How does a protein grip a surface where small nonpolar side chains sit among charged and polar groups? Covering the nonpolar parts releases water, but every polar group buried along the way needs a new partner. That is the problem posed by this site on large subunit ribosomal protein L7A from Candidatus Fimimonas.

Target sequence, possibly one domain of the protein: MDNNTERTVVGKKQILRFTKANELKRIRIATDADADYVRAIVSVAKAHNVPVETEDTMEQIAHRYGIDVPCGAVGFLK

Starting binder, a 118-residue nanobody: QVKLEESGGGLVQAGGSLRLSCAASGRTSSIYSMGWFRQTPGKERELVAAIYWGSGRTHYADSVKGRFTISRDNAKSTVYLQMNSLKPEDTAVYYCAALDLSRGDWYWGPGTQVTVSS

A model of the two together, with the target as the first chain:
């Protein structure tokens, strides 16, 4: 079970911004997020050598990180 | 590298059915999802259906819900699109696609024509 006290950013726009700024150590992609949403994130993550993992559903991510709506991705700050 | 091979397209009358198949080969271990897009001349490709490899969850465009079913055969790395109650507006080139996490992008099949006549 992941430690949810890590500093995080959520949502496509923030994850892309922090990835491009080289401020993320890894990204967790939901197992059931929209494919275009995932593609946008993983293409930039690959270009910036940020590891990607896929262990949780959108609902599980939302619950674990206290987000009011289903969440397709979370980025973990360095 | 992933290679996608499609089959099952053709001509069918409105109200009829077709089943498309797409076999993935090569290094398929990092596929996140596979699915089908379609394209008519002058328009962008649109997502029709997807299946998520890890969860098995499916997703459908609103225009095909209740008529199309995507499924997979994990033993063969193959996905199927069962298309029922076909309408002339379903006429398009259908592309199999696989989103690969290692590449960070889609792989595309060559496409197969589906034509629905009234």
């Amino acid at each position: 079970m992941d430690n949810n006290t890590e500093r995080t950013v959520v949502g496509k726009k923030q994850i892309l911004r922090f990835t491009k700024a080289n401020e993320l150590k890894r990204i967790r992609i939901a197992t059931d997020a929209d494919a275009d949403y995932v593609r946008a994130i993983v293409s930039v993550a690959k270009a910036h050598n940020v590891p990607v993992e896929t262990e949780d559903t959108m609902e599980q991510i939302a619950h674990r990180y206290g987000i009011d709506v289903p969440c397709g991705a979370v980025g973990f700050l360095k | 590298q992933v290679k996608l091979e499609e089959s099952g397209g053709g001509l069918v009358q409105a109200g009829g059915s077709l089943r498309l198949s797409c076999a993935a080969s090569g290094r398929t271990s990092s596929i996140y999802s596979m699915g089908w897009f379609r394209q008519t001349p002058g328009k962008e490709r649109e997502l029709v259906a997807a299946i998520y490899w890890g969860s098995g969850r499916t997703h459908y465009a609103d225009s095909v819900k209740g008529r199309f079913t995507i499924s997979r055969d994990n033993a063969k790395s193959t996905v199927y699109l069962q298309m029922n109650s076909l309408k002339p507006e379903d006429t398009a080139v259908y592309y199999c696609a696989a989103l690969d996490l290692s590449r960070g992008d889609w792989y595309w099949g060559p496409g197969t024509q589906v034509t629905v006549s009234s």

Every structure here is computed, and every binding outcome is inferred from those models without measurement. Numbering runs sequentially along each chain rather than following an antibody scheme. Replacements are made in the binding loops (CDRs) of the parent, the best design so far. Residues belong to the nanobody unless marked as the target's.

## Trial 1: Trimming an arginine

Is R103→A a gain, a loss or neutral for binding?

Prediction: Neutral. Neither the starting design nor this CDR3 variant can be placed reliably on the target, so there are no contacts to compare. The parent stays.

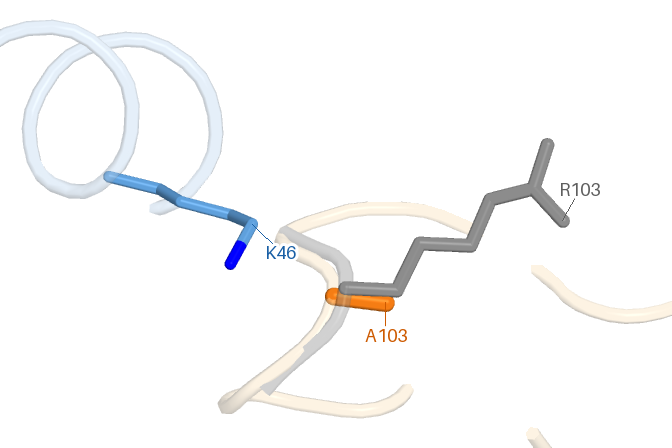
R103→A beside target K46, with the old side chain in gray, the new one in orange and target residues in blue. Each close-up shows one of several predicted models, with close polar atoms joined by dashes; the text follows the consensus of the predictions, so the two can differ.

## Trial 2: Tryptophan to tyrosine

Is W106→Y an upgrade?

Prediction: Yes, an upgrade. The model now finds a credible complex, in which Y106 of CDR3 lies against target R39 and hydrogen-bonds to target D36. A smaller ring with a polar tip may suit these charged neighbours, though tryptophan offers no reliable pose for comparison. This variant becomes the parent.

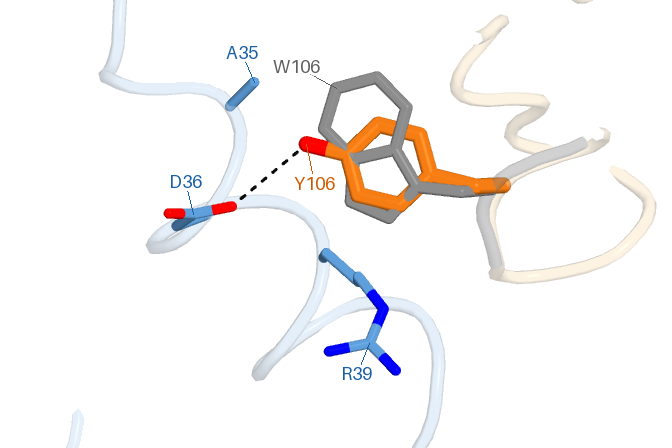
W106→Y with target A35, D36 and R39.

## Trial 3: A pair in CDR3

Does L101→I/R103→A strengthen or weaken binding?

Prediction: It strengthens binding. L101 rests on target V42, while I101 reaches target V52 as well, and position 103 only grazes target K46 before and after. Isoleucine's branching may fit the nonpolar valines better, but neither replacement is tested alone in this parent. Both carry forward.

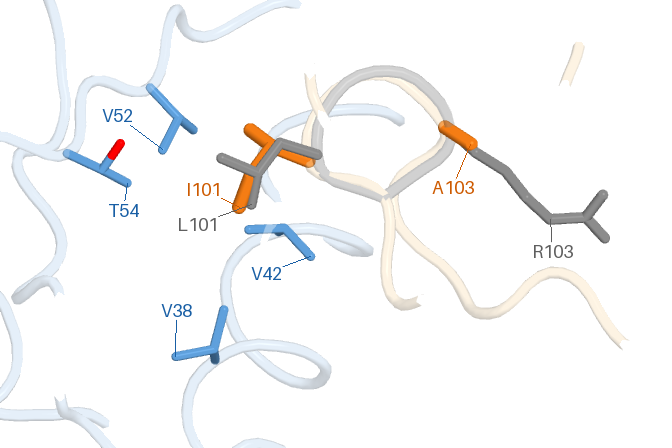
L101→I/R103→A with target V38, V42, V52 and T54.

## Trial 4: Rings to branches

Is binding worse or better with Y32→I/Y106→V?

Prediction: Far worse. In the parent, Y32 of CDR1 sits against target T31, V38 and T54 and hydrogen-bonds to the target backbone at A30, T31 and A33, while Y106 covers target R39. The variant has no dependable pose. Short aliphatic side chains offer neither flat rings nor hydroxyls, but either replacement could be responsible. Both are dropped.

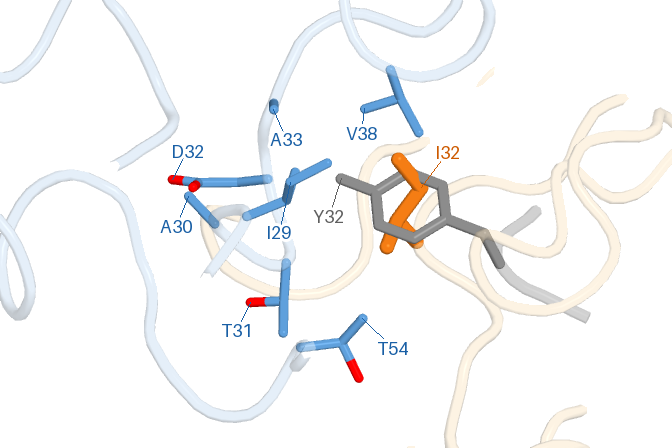
Y32→I with target residues I29 to A33, V38 and T54.

## Trial 5: A side chain at 54

What is the binding outcome of G54→I?

Prediction: No meaningful shift. G54 in CDR2 has no consistent partner, and I54 leans on target T31. An added contact is not automatically a gain, and the parent is unchanged.

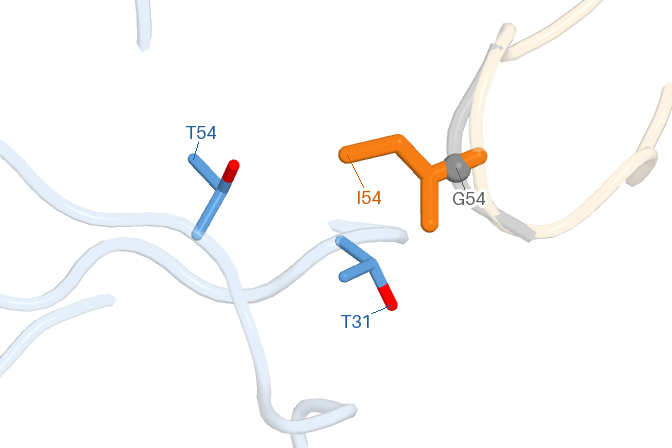
G54→I with target T31 and T54.

## Trial 6: CDR2 and CDR3 together

How does G54→I/D100→S affect the bound state?

Prediction: The bound state is essentially unaltered. I54 again meets target T31, and S100 brushes target V42 where D100 makes no lasting contact. Position 100 seems peripheral, which may explain why removing its charge is tolerated. Neither replacement is kept.

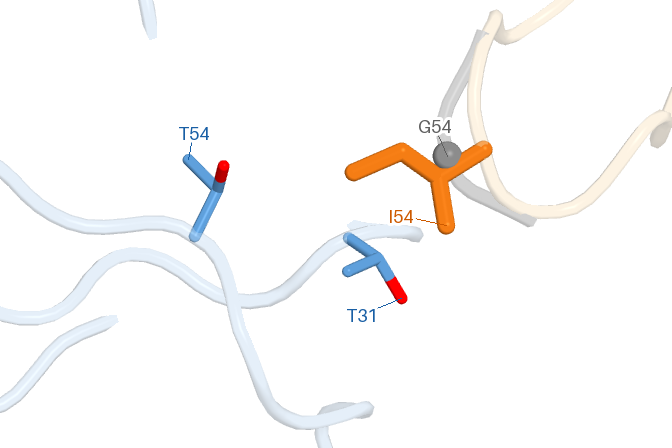
G54→I, one of the pair, with target T31 and T54.

## Trial 7: Replacing two serines

Does S33→I/S55→G count as a gain, a loss or neutral?

Prediction: A large gain. S33 only skims target A35, whereas I33 settles against it, plausibly a better match for alanine's methyl group. G55 gives up serine's faint contacts with target T31 and D32.

Nearby, Y32 gains a hydrogen bond to the backbone of target D32, while target A35 loses its backbone hydrogen bond with Y52 and its contact with L99. This trial cannot divide the credit, and the pair enters the parent together.

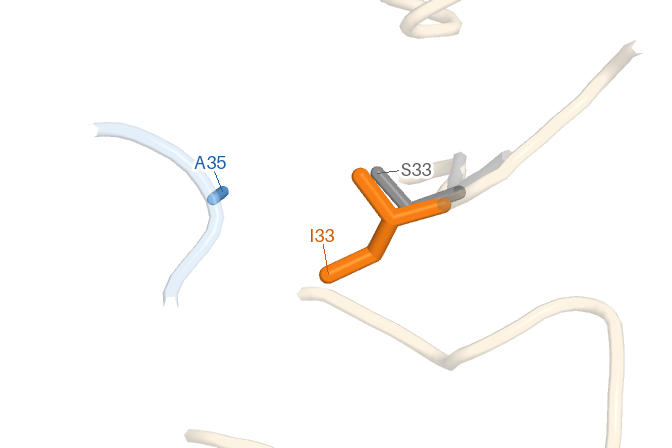
S33→I with target A35.

## Trial 8: Aromatics at 101 and 106

Is I101→Y/Y106→F an upgrade?

Prediction: No, a steep downgrade. The parent's I101 nestles among target V42, V52 and T54, with Y106 against target R39, but the variant cannot be positioned with confidence. Tyrosine may be too bulky at 101, and the missing hydroxyl at 106 may also matter. The parent stands.

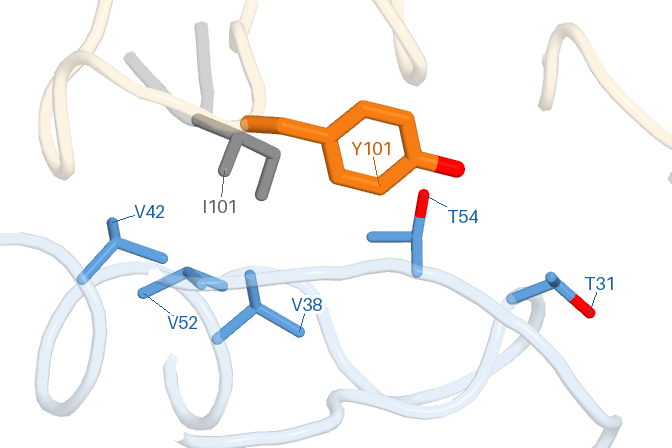
I101→Y laid onto the parent's pose, with target T31, V38, V42, V52 and T54.

## Trial 9: Larger side chains in CDR3

Does G104→Y/Y106→W strengthen or weaken binding?

Prediction: It weakens binding sharply. G104 passes lightly over the target helix at R39, V42, S43 and K46, and Y106 rests on that same arginine. With both enlarged, no trustworthy complex emerges. Crowding against the helix is a plausible cause, though the two effects cannot be separated. Neither is retained.

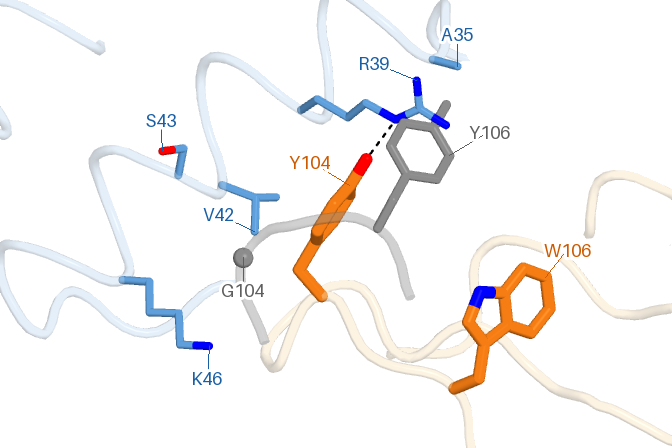
G104→Y/Y106→W with target A35, R39, V42, S43 and K46.

## Trial 10: Position 54 revisited

Is binding worse or better with G54→I in the current parent?

Prediction: Better. As in trial 5, isoleucine supplies a contact with target T31 that glycine lacks, so that contact alone does not explain the different outcome. The parent now carries I33 and G55, which may seat the loop so that the contact pays off. I54 carries forward.

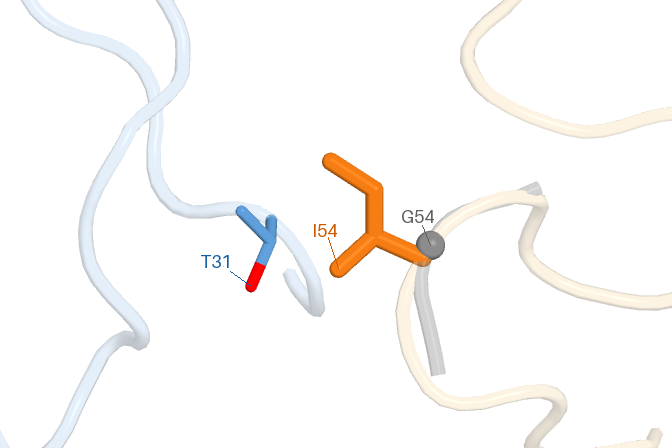
G54→I with target T31.

## Trial 11: The hydroxyl at 106

What does Y106→F do to binding?

Prediction: A reduction. Both rings lie against target R39, so the contacts leave the difference unexplained. The hydrogen bond to target D36 from trial 2 is not evident in this parent. The hydroxyl may simply suit the polar surroundings, and Y106 stays.

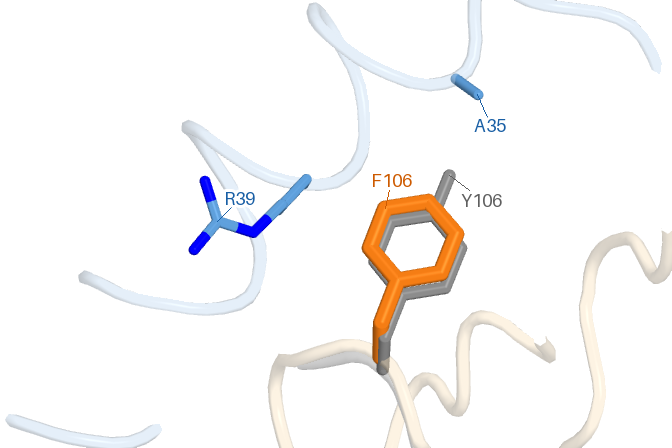
Y106→F with target A35 and R39.

## Trial 12: A charge in CDR1

What is the impact of Y32→R on the bound state?

Prediction: The bound state is strongly destabilised. Y32 fits against target I29, A30, T31, V38 and T54 and hydrogen-bonds to the target backbone at A30, D32 and A33. R32 makes only a hydrogen bond to target T54.

I101 also loses target V52 and T54, although I54 picks up the latter. A flexible, charged side chain apparently cannot fill the ring's place, and the disturbance spreads to CDR3. The parent keeps Y32.

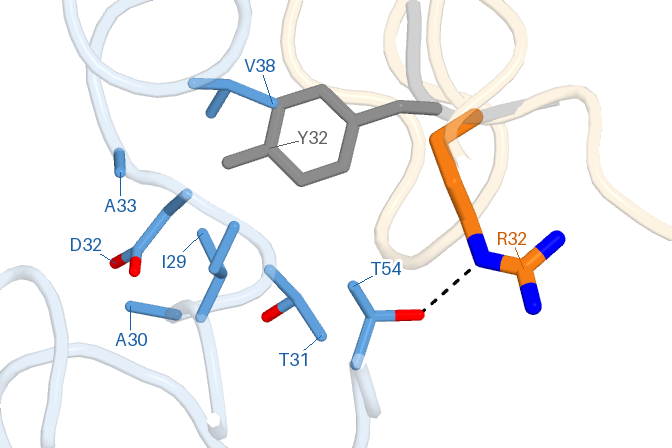
Y32→R with target residues I29 to A33, V38 and T54.

## Trial 13: Serine at 33

Is I33→S a gain, a loss or neutral?

Prediction: A loss. Serine gives up the hold on target A35. Y32 also slips away from target I29 and A30, though it gains a hydrogen bond to the backbone of target T31, and L99 regains target A35. Because G55 remains, this reversal shows a contribution from I33 itself, perhaps partly through positioning Y32. I33 is retained.

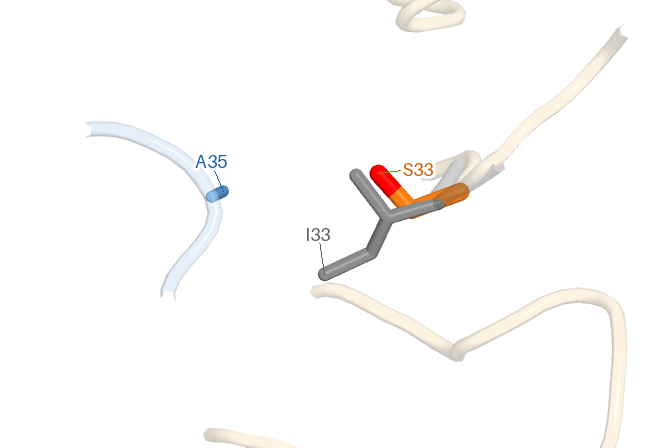
I33→S with target A35.

## Trial 14: One hydroxyl off, another on

Is Y32→F/A103→S an upgrade?

Prediction: No, a major downgrade. F32 contacts target T31, A33, V38 and T54 but lacks tyrosine's hydrogen bonds to the backbone. S103 remains marginal, brushing target V42 as well as K46.

Elsewhere, I33 loses target A35, I101 loses target V52, and the salt bridge from D105 to target R39 disappears, while the G104 backbone gains a hydrogen bond to that arginine. The missing hydroxyl at 32 is the likelier cause, though it is not isolated. The pair is discarded.

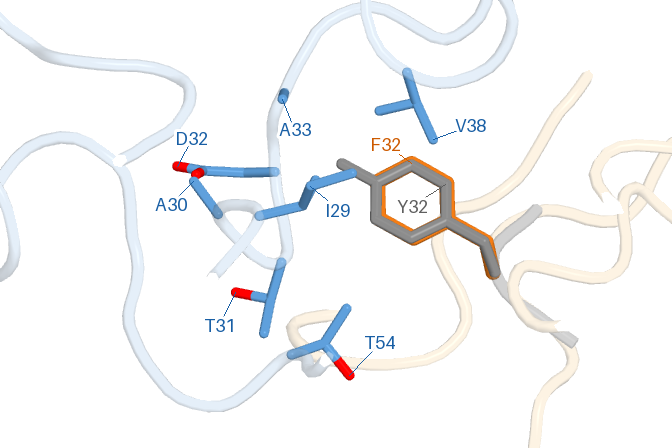
Y32→F with target residues I29 to A33, V38 and T54.

## Trial 15: Aliphatic shapes in CDR3

Does I101→L/A103→V strengthen or weaken binding?

Prediction: It weakens binding. Leucine keeps target V42 but misses target V52 and T54, while V103, like alanine, hardly reaches target K46. This echoes trial 3 in suggesting that shape matters at 101, although 103 again changes alongside it. The parent is unchanged.

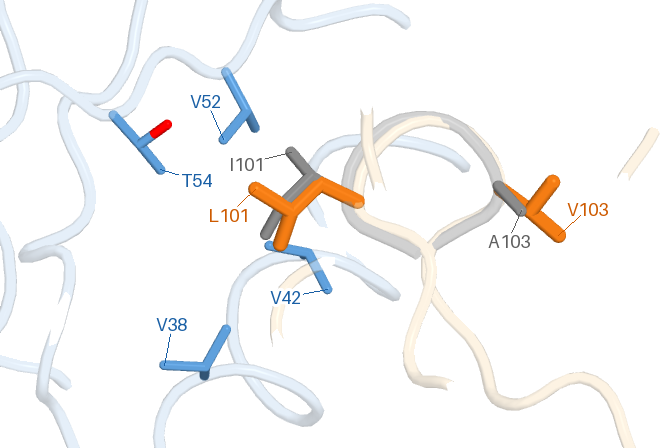
I101→L/A103→V with target V38, V42, V52 and T54.

## Trial 16: Methionine in CDR2

Is binding worse or better with Y52→M?

Prediction: Much worse. Y52 lies across target D32 and A33 and hydrogen-bonds to the latter's backbone. M52 keeps only target D32, and Y32 loses its packing against target A30. Flexible methionine probably cannot stand in for a rigid ring bearing a hydrogen-bond donor. Y52 stays.

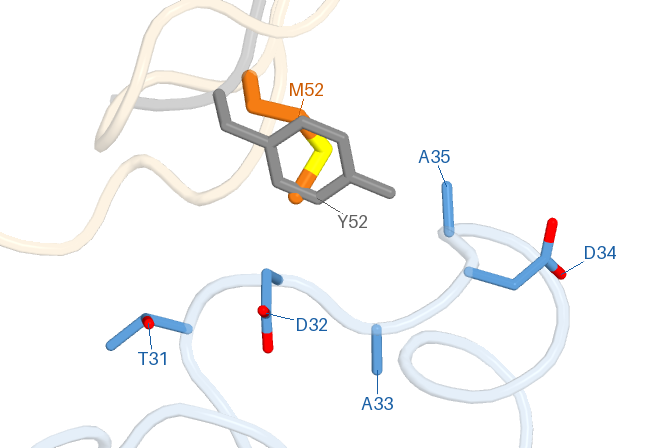
Y52→M with target residues T31 to A35.

## What this target wants

The best design comes from trial 10. It carries S33→I/G54→I/S55→G/L101→I/R103→A/W106→Y, has a confidently modelled interface and is predicted to bind far better than the starting nanobody.

Final sequence: QVKLEESGGGLVQAGGSLRLSCAASGRTSSIYIMGWFRQTPGKERELVAAIYWIGGRTHYADSVKGRFTISRDNAKSTVYLQMNSLKPEDTAVYYCAALDISAGDYYWGPGTQVTVSS

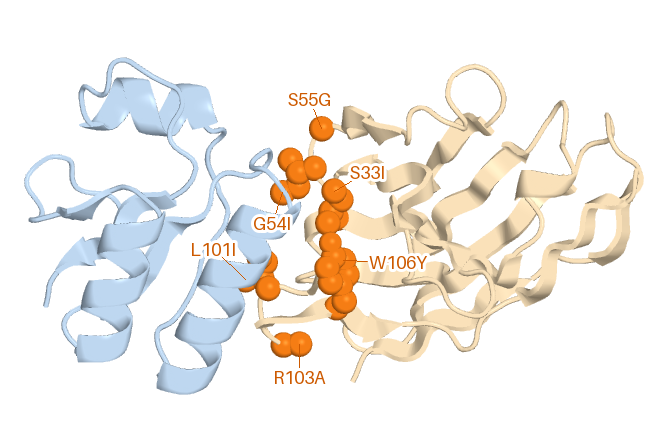
The final complex, with the target in pale blue, the binder in pale orange and side chains that differ from the start as orange spheres.

At the target loop from A30 to A33, the predictions favor tyrosines at binder positions 32 and 52, which combine ring packing with hydrogen bonds to the backbone. R57 also bonds to the backbone of target D32, though it is never varied.

Around these, they favor branched nonpolar side chains: I33 on target A35, I101 among target V42, V52 and T54, and I54 on target T31. I54 helps only once I33 and G55 are present, and the support for I101 comes from paired replacements.

Along the target helix, they favor Y106 against target R39. The modelled salt bridge from D105 to that arginine and the contacts of L99 with target V38 and R39 complete the interface, though neither position is tested.

The predictions argue against replacing the tyrosines at 32, 52 and 106, or shrinking 33 to serine. Less certainly, because the evidence is paired, they also discourage bulky rings at 101 and 104.